# Shaping a minibinder against the ribonuclease VapC

A phenylalanine sits among the charged side chains of a helical surface on VapC, a ribonuclease from Terriglobia, offering an aromatic ring for a binder to rest against. The binder here is a 77-residue miniprotein. All binding verdicts come from computed assessments of predicted structures, and nothing is measured.

Target sequence: MSSLYFDTAYVGKCYLNEPDSATVRELARSAERVHTSALCIAEFSCALHRKVREGSLEQRDARKLADFFLEDVANETWNLVPVSDRILRQVDTLIRRLPKSLPLRTGDAIHIVSAIEAGFPEIWTNDRHLLAAAAHFGIKGRSV

Starting binder: QVEFDPGMSPEEAARAFYDAAEESGRRSFFPIMAYLDAYAERVAEEESEDEEEAEEEREEIEEALWQAFLEEMRRRQ

Binder helix 2 lays Phe29 against target Cys14, Tyr15, Leu65 and Phe68, while its Asp37 forms a salt bridge with target Arg25. Helix 3 adds contacts through binder Trp66, Leu70, Met73 and Arg74. In each round, a script makes swaps in the current lead, the best binder so far.

## Round 1

The p.Asp37Ile/p.Glu62Asp variant is predicted to bind more weakly than the starting design and cannot be placed reliably on the target. Isoleucine cannot reproduce the Asp37 salt bridge to target Arg25, whereas Glu62 only grazes target Asn17 and Ala22. The lost charge is the likelier cause.

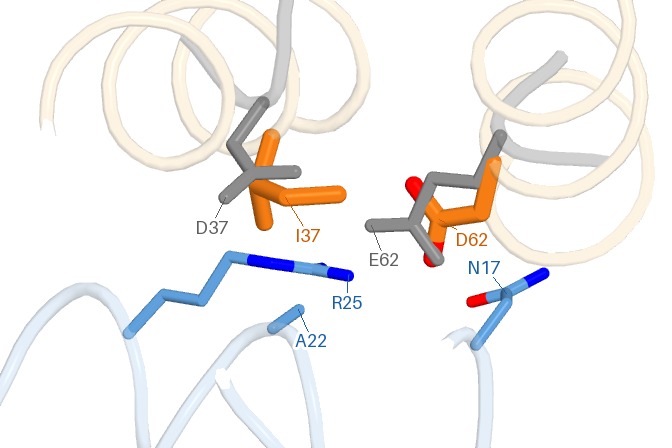
Binder p.Asp37Ile/p.Glu62Asp near target Asn17, Ala22 and Arg25, with old side chains gray, new ones orange and target residues blue. Throughout, dashed lines are the polar contacts of just the one model drawn; the text follows the consensus of the predictions, so the two can differ.

## Round 2

In the model, p.Tyr18Ser/p.Asp37Ala appears to compromise binding severely, leaving no dependable pose. Serine removes the helix 1 ring that rests on target Phe68, and alanine removes the partner of target Arg25. Either loss could matter, and the starting design stays.

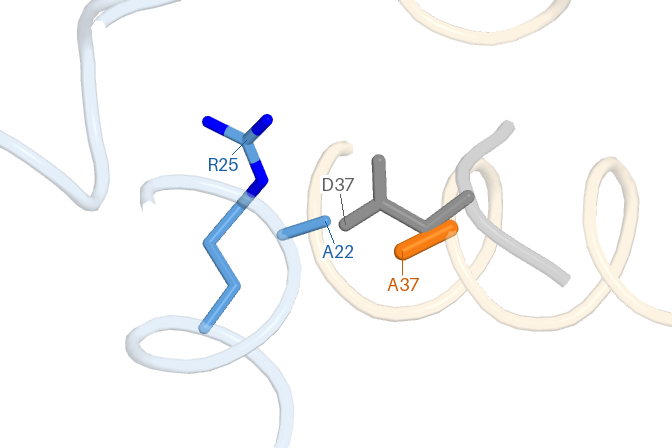
Binder p.Asp37Ala beside target Ala22 and Arg25.

## Round 3

The binder is altered by p.Met33Leu/p.Arg58Gly, and its predicted grip loosens. Leu33 lies against target Arg25 as methionine does, while position 58 gives up only a glancing contact with target Ala22. Glycine may destabilize helix 3, where Trp66 loses touch with target Leu65. Neither swap is kept.

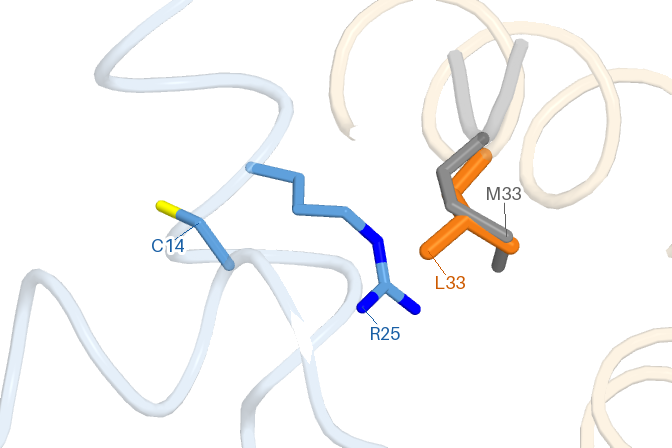
Binder p.Met33Leu with target Cys14 and Arg25.

## Round 4

The p.Phe29Tyr/p.Met33Leu variant is a stronger predicted binder and becomes the current lead. Tyr29 leaves target Cys14, Tyr15 and Leu65, keeps Phe68, and hydrogen-bonds to Glu71 and, through the backbone, Asp72. Binder Leu33 and Phe30 now reach target Tyr15, and the preceding loop bonds to target Asn75 and Thr77. Tyrosine plausibly suits this border between aromatic and acidic residues, though it is not tested alone.

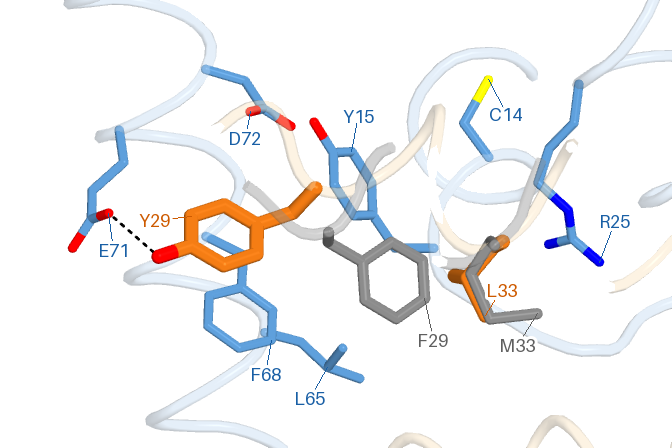
Binder p.Phe29Tyr/p.Met33Leu among target Tyr15, Arg25, Phe68, Glu71 and Asp72.

## Round 5

By prediction, p.Leu33Glu/p.Leu70Arg sharply compromises binding, and the lead stands. No reliable pose emerges. Leu33 covers target Tyr15 and Arg25, and Leu70 covers target Asp61 and Leu65. Although each new charge has an opposite charge nearby, that probably cannot repay the loss of nonpolar packing.

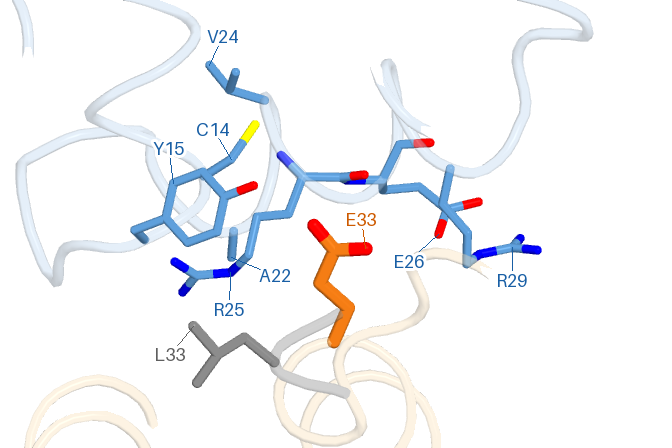
Binder p.Leu33Glu laid onto the earlier pose, near target Tyr15, Arg25 and Glu26.

## Round 6

With p.Tyr29Asn/p.Phe30Glu, the modelled grip loosens drastically and the placement becomes uncertain, so both are discarded. Asparagine lacks the ring that meets target Phe68. Glutamate puts a charge where Phe30 nestles among target Cys14, Tyr15, Ala28 and Trp78, a largely nonpolar setting likely to disfavor it.

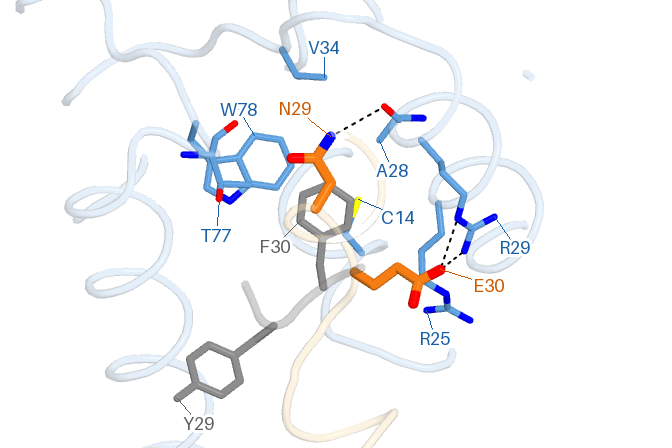
Binder p.Tyr29Asn/p.Phe30Glu with target Cys14, Arg25, Ala28 and Trp78.

## Round 7

The p.Leu70Ile/p.Met73Lys variant is expected to bind far more weakly than the current lead. The pose shifts: Ile70 merely brushes target Lys64, and Lys73 trades packing on target Lys64, Leu65 and Phe68 for a salt bridge to Glu71. Binder Tyr29 loses its own bond to that glutamate. The new ion pair seems a poor exchange.

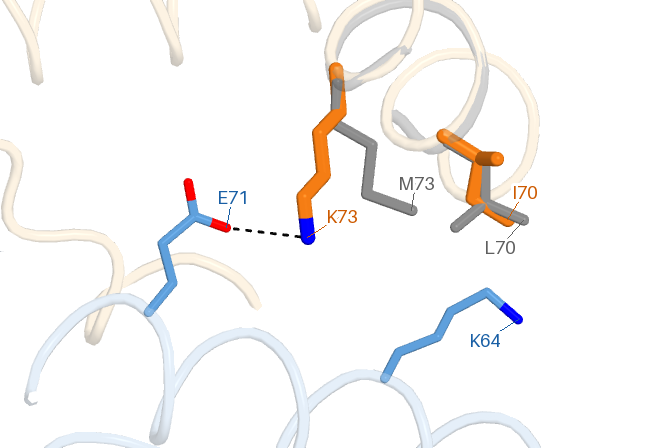
Binder p.Leu70Ile/p.Met73Lys near target Lys64 and Glu71, with the old binder laid onto the new pose.

## Round 8

Computationally, p.Ala34Ser/p.Phe69Glu appears to damage binding badly and is dropped. Ser34 retains only faint contact with target Arg25 and Arg29, and Glu69 abandons target Phe68. Binder Tyr29 also loses target Glu71. Making two nonpolar positions polar may disturb both the interface and the binder's own helix packing.

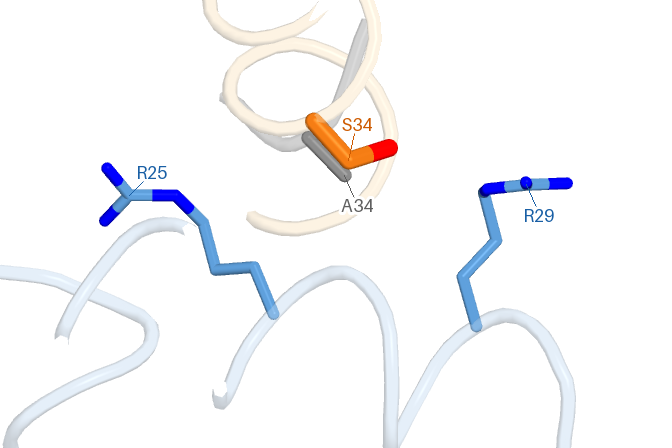
Binder p.Ala34Ser facing target Arg25 and Arg29.

## Round 9

The binder receives p.Pro31Leu/p.Glu55Ala, and its predicted grip tightens, making this the current lead. Unlike proline, Leu31 leans on target Arg29, whose long side chain offers nonpolar surface. Binder Phe30 exchanges target Arg29 for Arg25, and Trp66 gains target Tyr15. Position 55 has no lasting target contact either way, though alanine could help by favoring the helix.

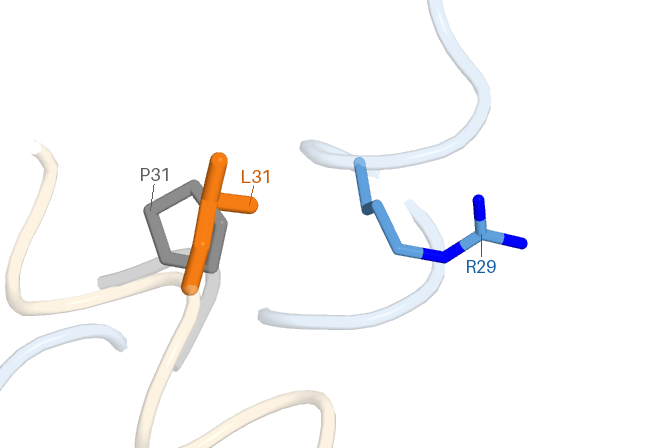
Binder p.Pro31Leu beside target Arg29.

## Round 10

The p.Leu33Asp/p.Asp37Glu variant is a far weaker predicted binder, with no trustworthy pose, and is set aside. Aspartate removes the leucine packed against target Tyr15 and Arg25, while glutamate lengthens the arginine's salt-bridge partner. As in round 5, an acid at position 33 may be poorly tolerated.

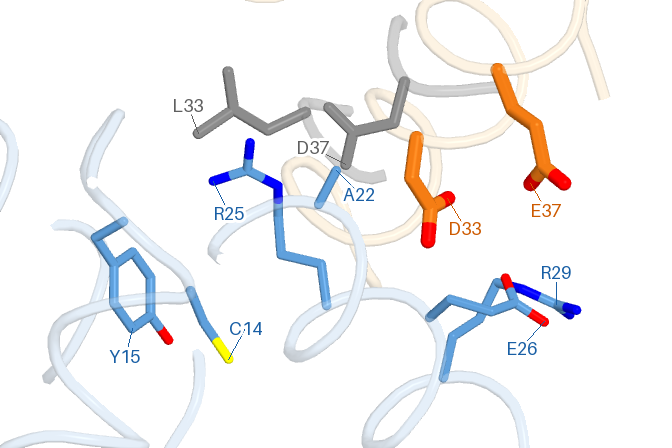
Binder p.Leu33Asp/p.Asp37Glu laid onto the earlier pose, near target Tyr15, Ala22 and Arg25.

## Round 11

In the model, p.Asp37Glu/p.Glu63Asn appears to weaken binding greatly, so the lead holds. Yet Glu37 keeps the salt bridge to target Arg25, and Asn63 keeps the hydrogen bond to target Asn17. Binder Leu33 loses target Tyr15 and Leu70 loses target Asp61, but these changes hardly explain so large a drop.

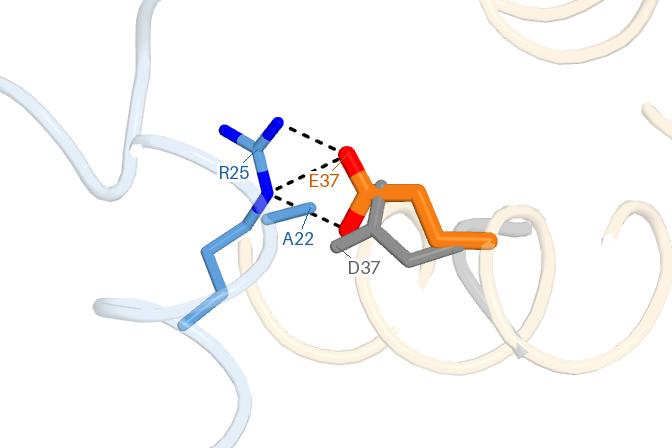
Binder p.Asp37Glu with target Ala22 and Arg25.

## Round 12

After p.Phe30Met/p.Ala38Asp, the computed grip is tighter, and this variant becomes the current lead. Flexible Met30 keeps most of the ring's partners, giving up target Trp78 and adding a backbone hydrogen bond to target Asp72. Asp38 makes a new salt bridge to target Arg29, although it lies near the like charge of Glu26. Either swap could supply the gain.

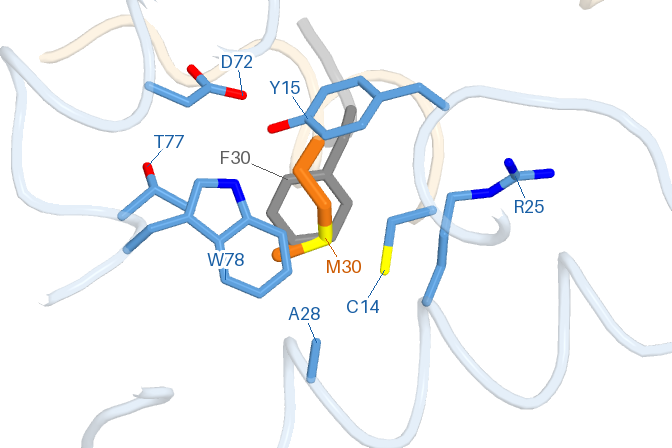
Binder p.Phe30Met among target Cys14, Tyr15, Arg25, Ala28, Asp72, Thr77 and Trp78.

## Round 13

The p.Tyr35Met/p.Glu63Asp variant is predicted to bind about as well as the current lead, which is retained. Met35 only skims target Arg29, where tyrosine packs, and the shorter Asp63 still hydrogen-bonds to target Asn17. Both positions seem to allow some latitude.

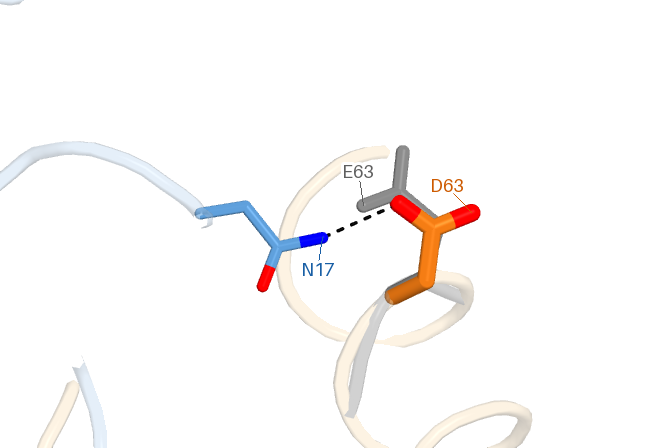
Binder p.Glu63Asp beside target Asn17.

## Round 14

By prediction, p.Ser28Asn/p.Tyr29His compromises binding and is not kept. Asn28 preserves the hydrogen bond to target Thr77. His29 still meets target Phe68 and bonds to Glu71, but no longer packs against Asp72. Binder Met30 and Leu70 also lose target Thr77 and Phe68 respectively, suggesting a looser fit despite the hydrogen bonds.

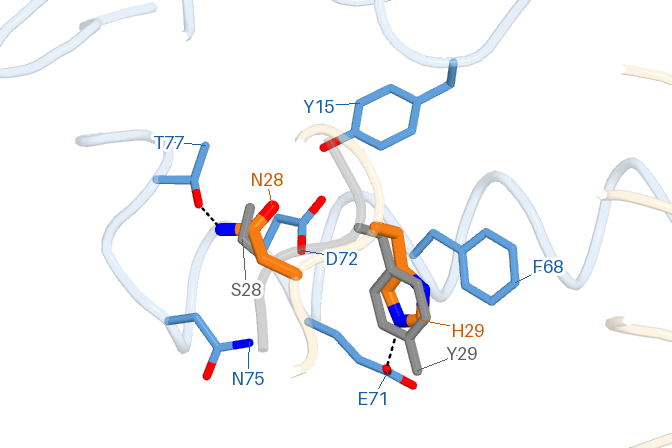
Binder p.Ser28Asn/p.Tyr29His near target Phe68, Glu71, Asp72 and Thr77.

## Round 15

The binder takes p.Asp38Ala/p.Leu70Arg, and its modelled grip slackens, leaving the lead in place. Ala38 forfeits the salt bridge to target Arg29. Arg70 gains one to target Asp61 but gives up leucine's contacts with Leu65 and Phe68. As in round 7, an ion pair apparently fails to replace nonpolar packing.

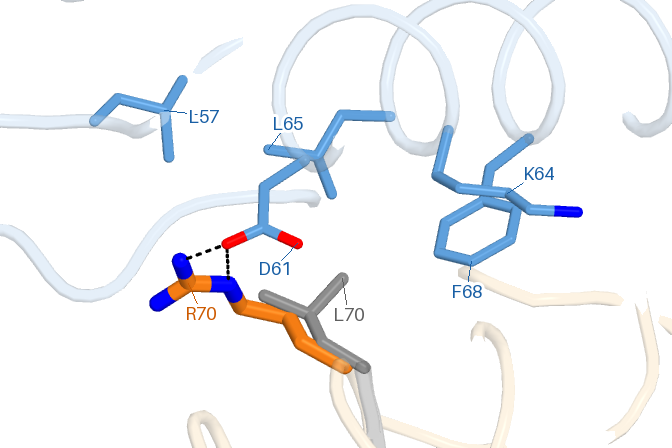
Binder p.Leu70Arg with target Asp61, Leu65 and Phe68.

## Round 16

The p.Arg26Gln/p.Asp38Val variant is a roughly equivalent predicted binder and does not displace the lead. Gln26 drops the hydrogen bond to the backbone of target Asn75. Val38 loses both the attraction to target Arg29 and the repulsion from Glu26, which may roughly cancel. The Asp38 salt bridge therefore looks dispensable.

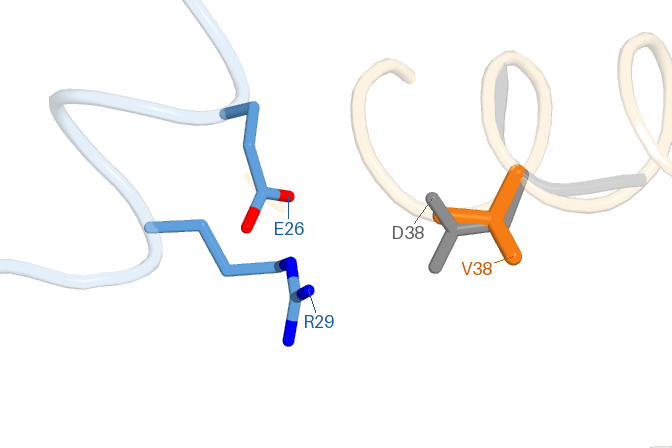
Binder p.Asp38Val near target Glu26 and Arg29.

## Round 17

Computationally, p.Met30Phe/p.Tyr35Gly appears to weaken binding and is discarded. Phe30 keeps methionine's contacts and regains target Trp78, but Gly35 scarcely reaches target Arg29, and binder Leu70 loses target Leu65 and Phe68. Since methionine is tolerated at position 35, glycine's poor helix propensity may contribute; the pair cannot establish whether Met30 beats Phe30.

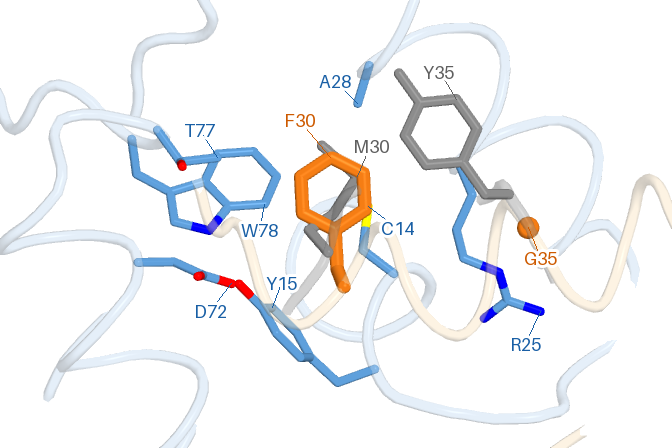
Binder p.Met30Phe/p.Tyr35Gly with target Cys14, Tyr15, Arg25, Ala28 and Trp78.

## What the target wants

The best design comes from round 12 and carries p.Phe29Tyr/p.Phe30Met/p.Pro31Leu/p.Met33Leu/p.Ala38Asp/p.Glu55Ala. Its interface is modelled with confidence, and its predicted binding is far better than at the start.

Final binder: QVEFDPGMSPEEAARAFYDAAEESGRRSYMLILAYLDDYAERVAEEESEDEEEAAEEREEIEEALWQAFLEEMRRRQ

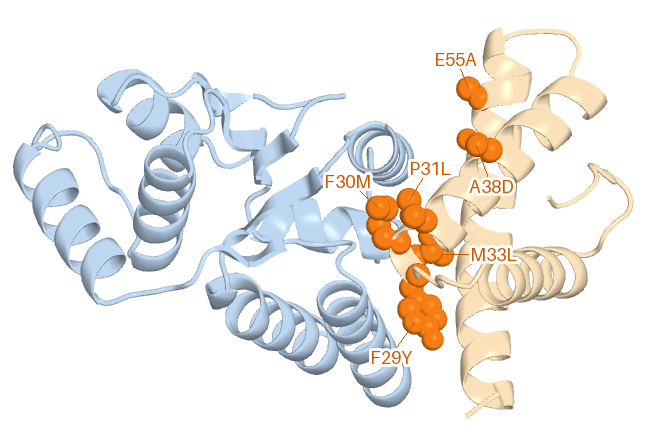
The final complex, with the target pale blue, the binder pale orange and side chains that differ from the start as orange spheres.

Because swaps come in pairs, individual preferences remain inferences. The predictions favor a mostly nonpolar face on binder helix 2: tyrosine at 29 against target Phe68, Glu71 and Asp72; methionine or phenylalanine at 30 against target Cys14, Tyr15 and Ala28; and leucines at 31 and 33 along target Arg29 and Arg25. They also favor aspartate at binder position 37, opposite target Arg25, since every variant replacing it fares worse, even with glutamate.

On helix 3, the models favor keeping Phe69, Leu70 and Met73 around target Phe68, with Trp66 beside target Leu16 and Asn17. Binder positions 26, 35, 38 and 63 appear more forgiving. The changes to avoid, by these predictions, are glycine within the helices and charges at binder positions 30, 33, 69, 70 and 73, even where a salt bridge is on offer.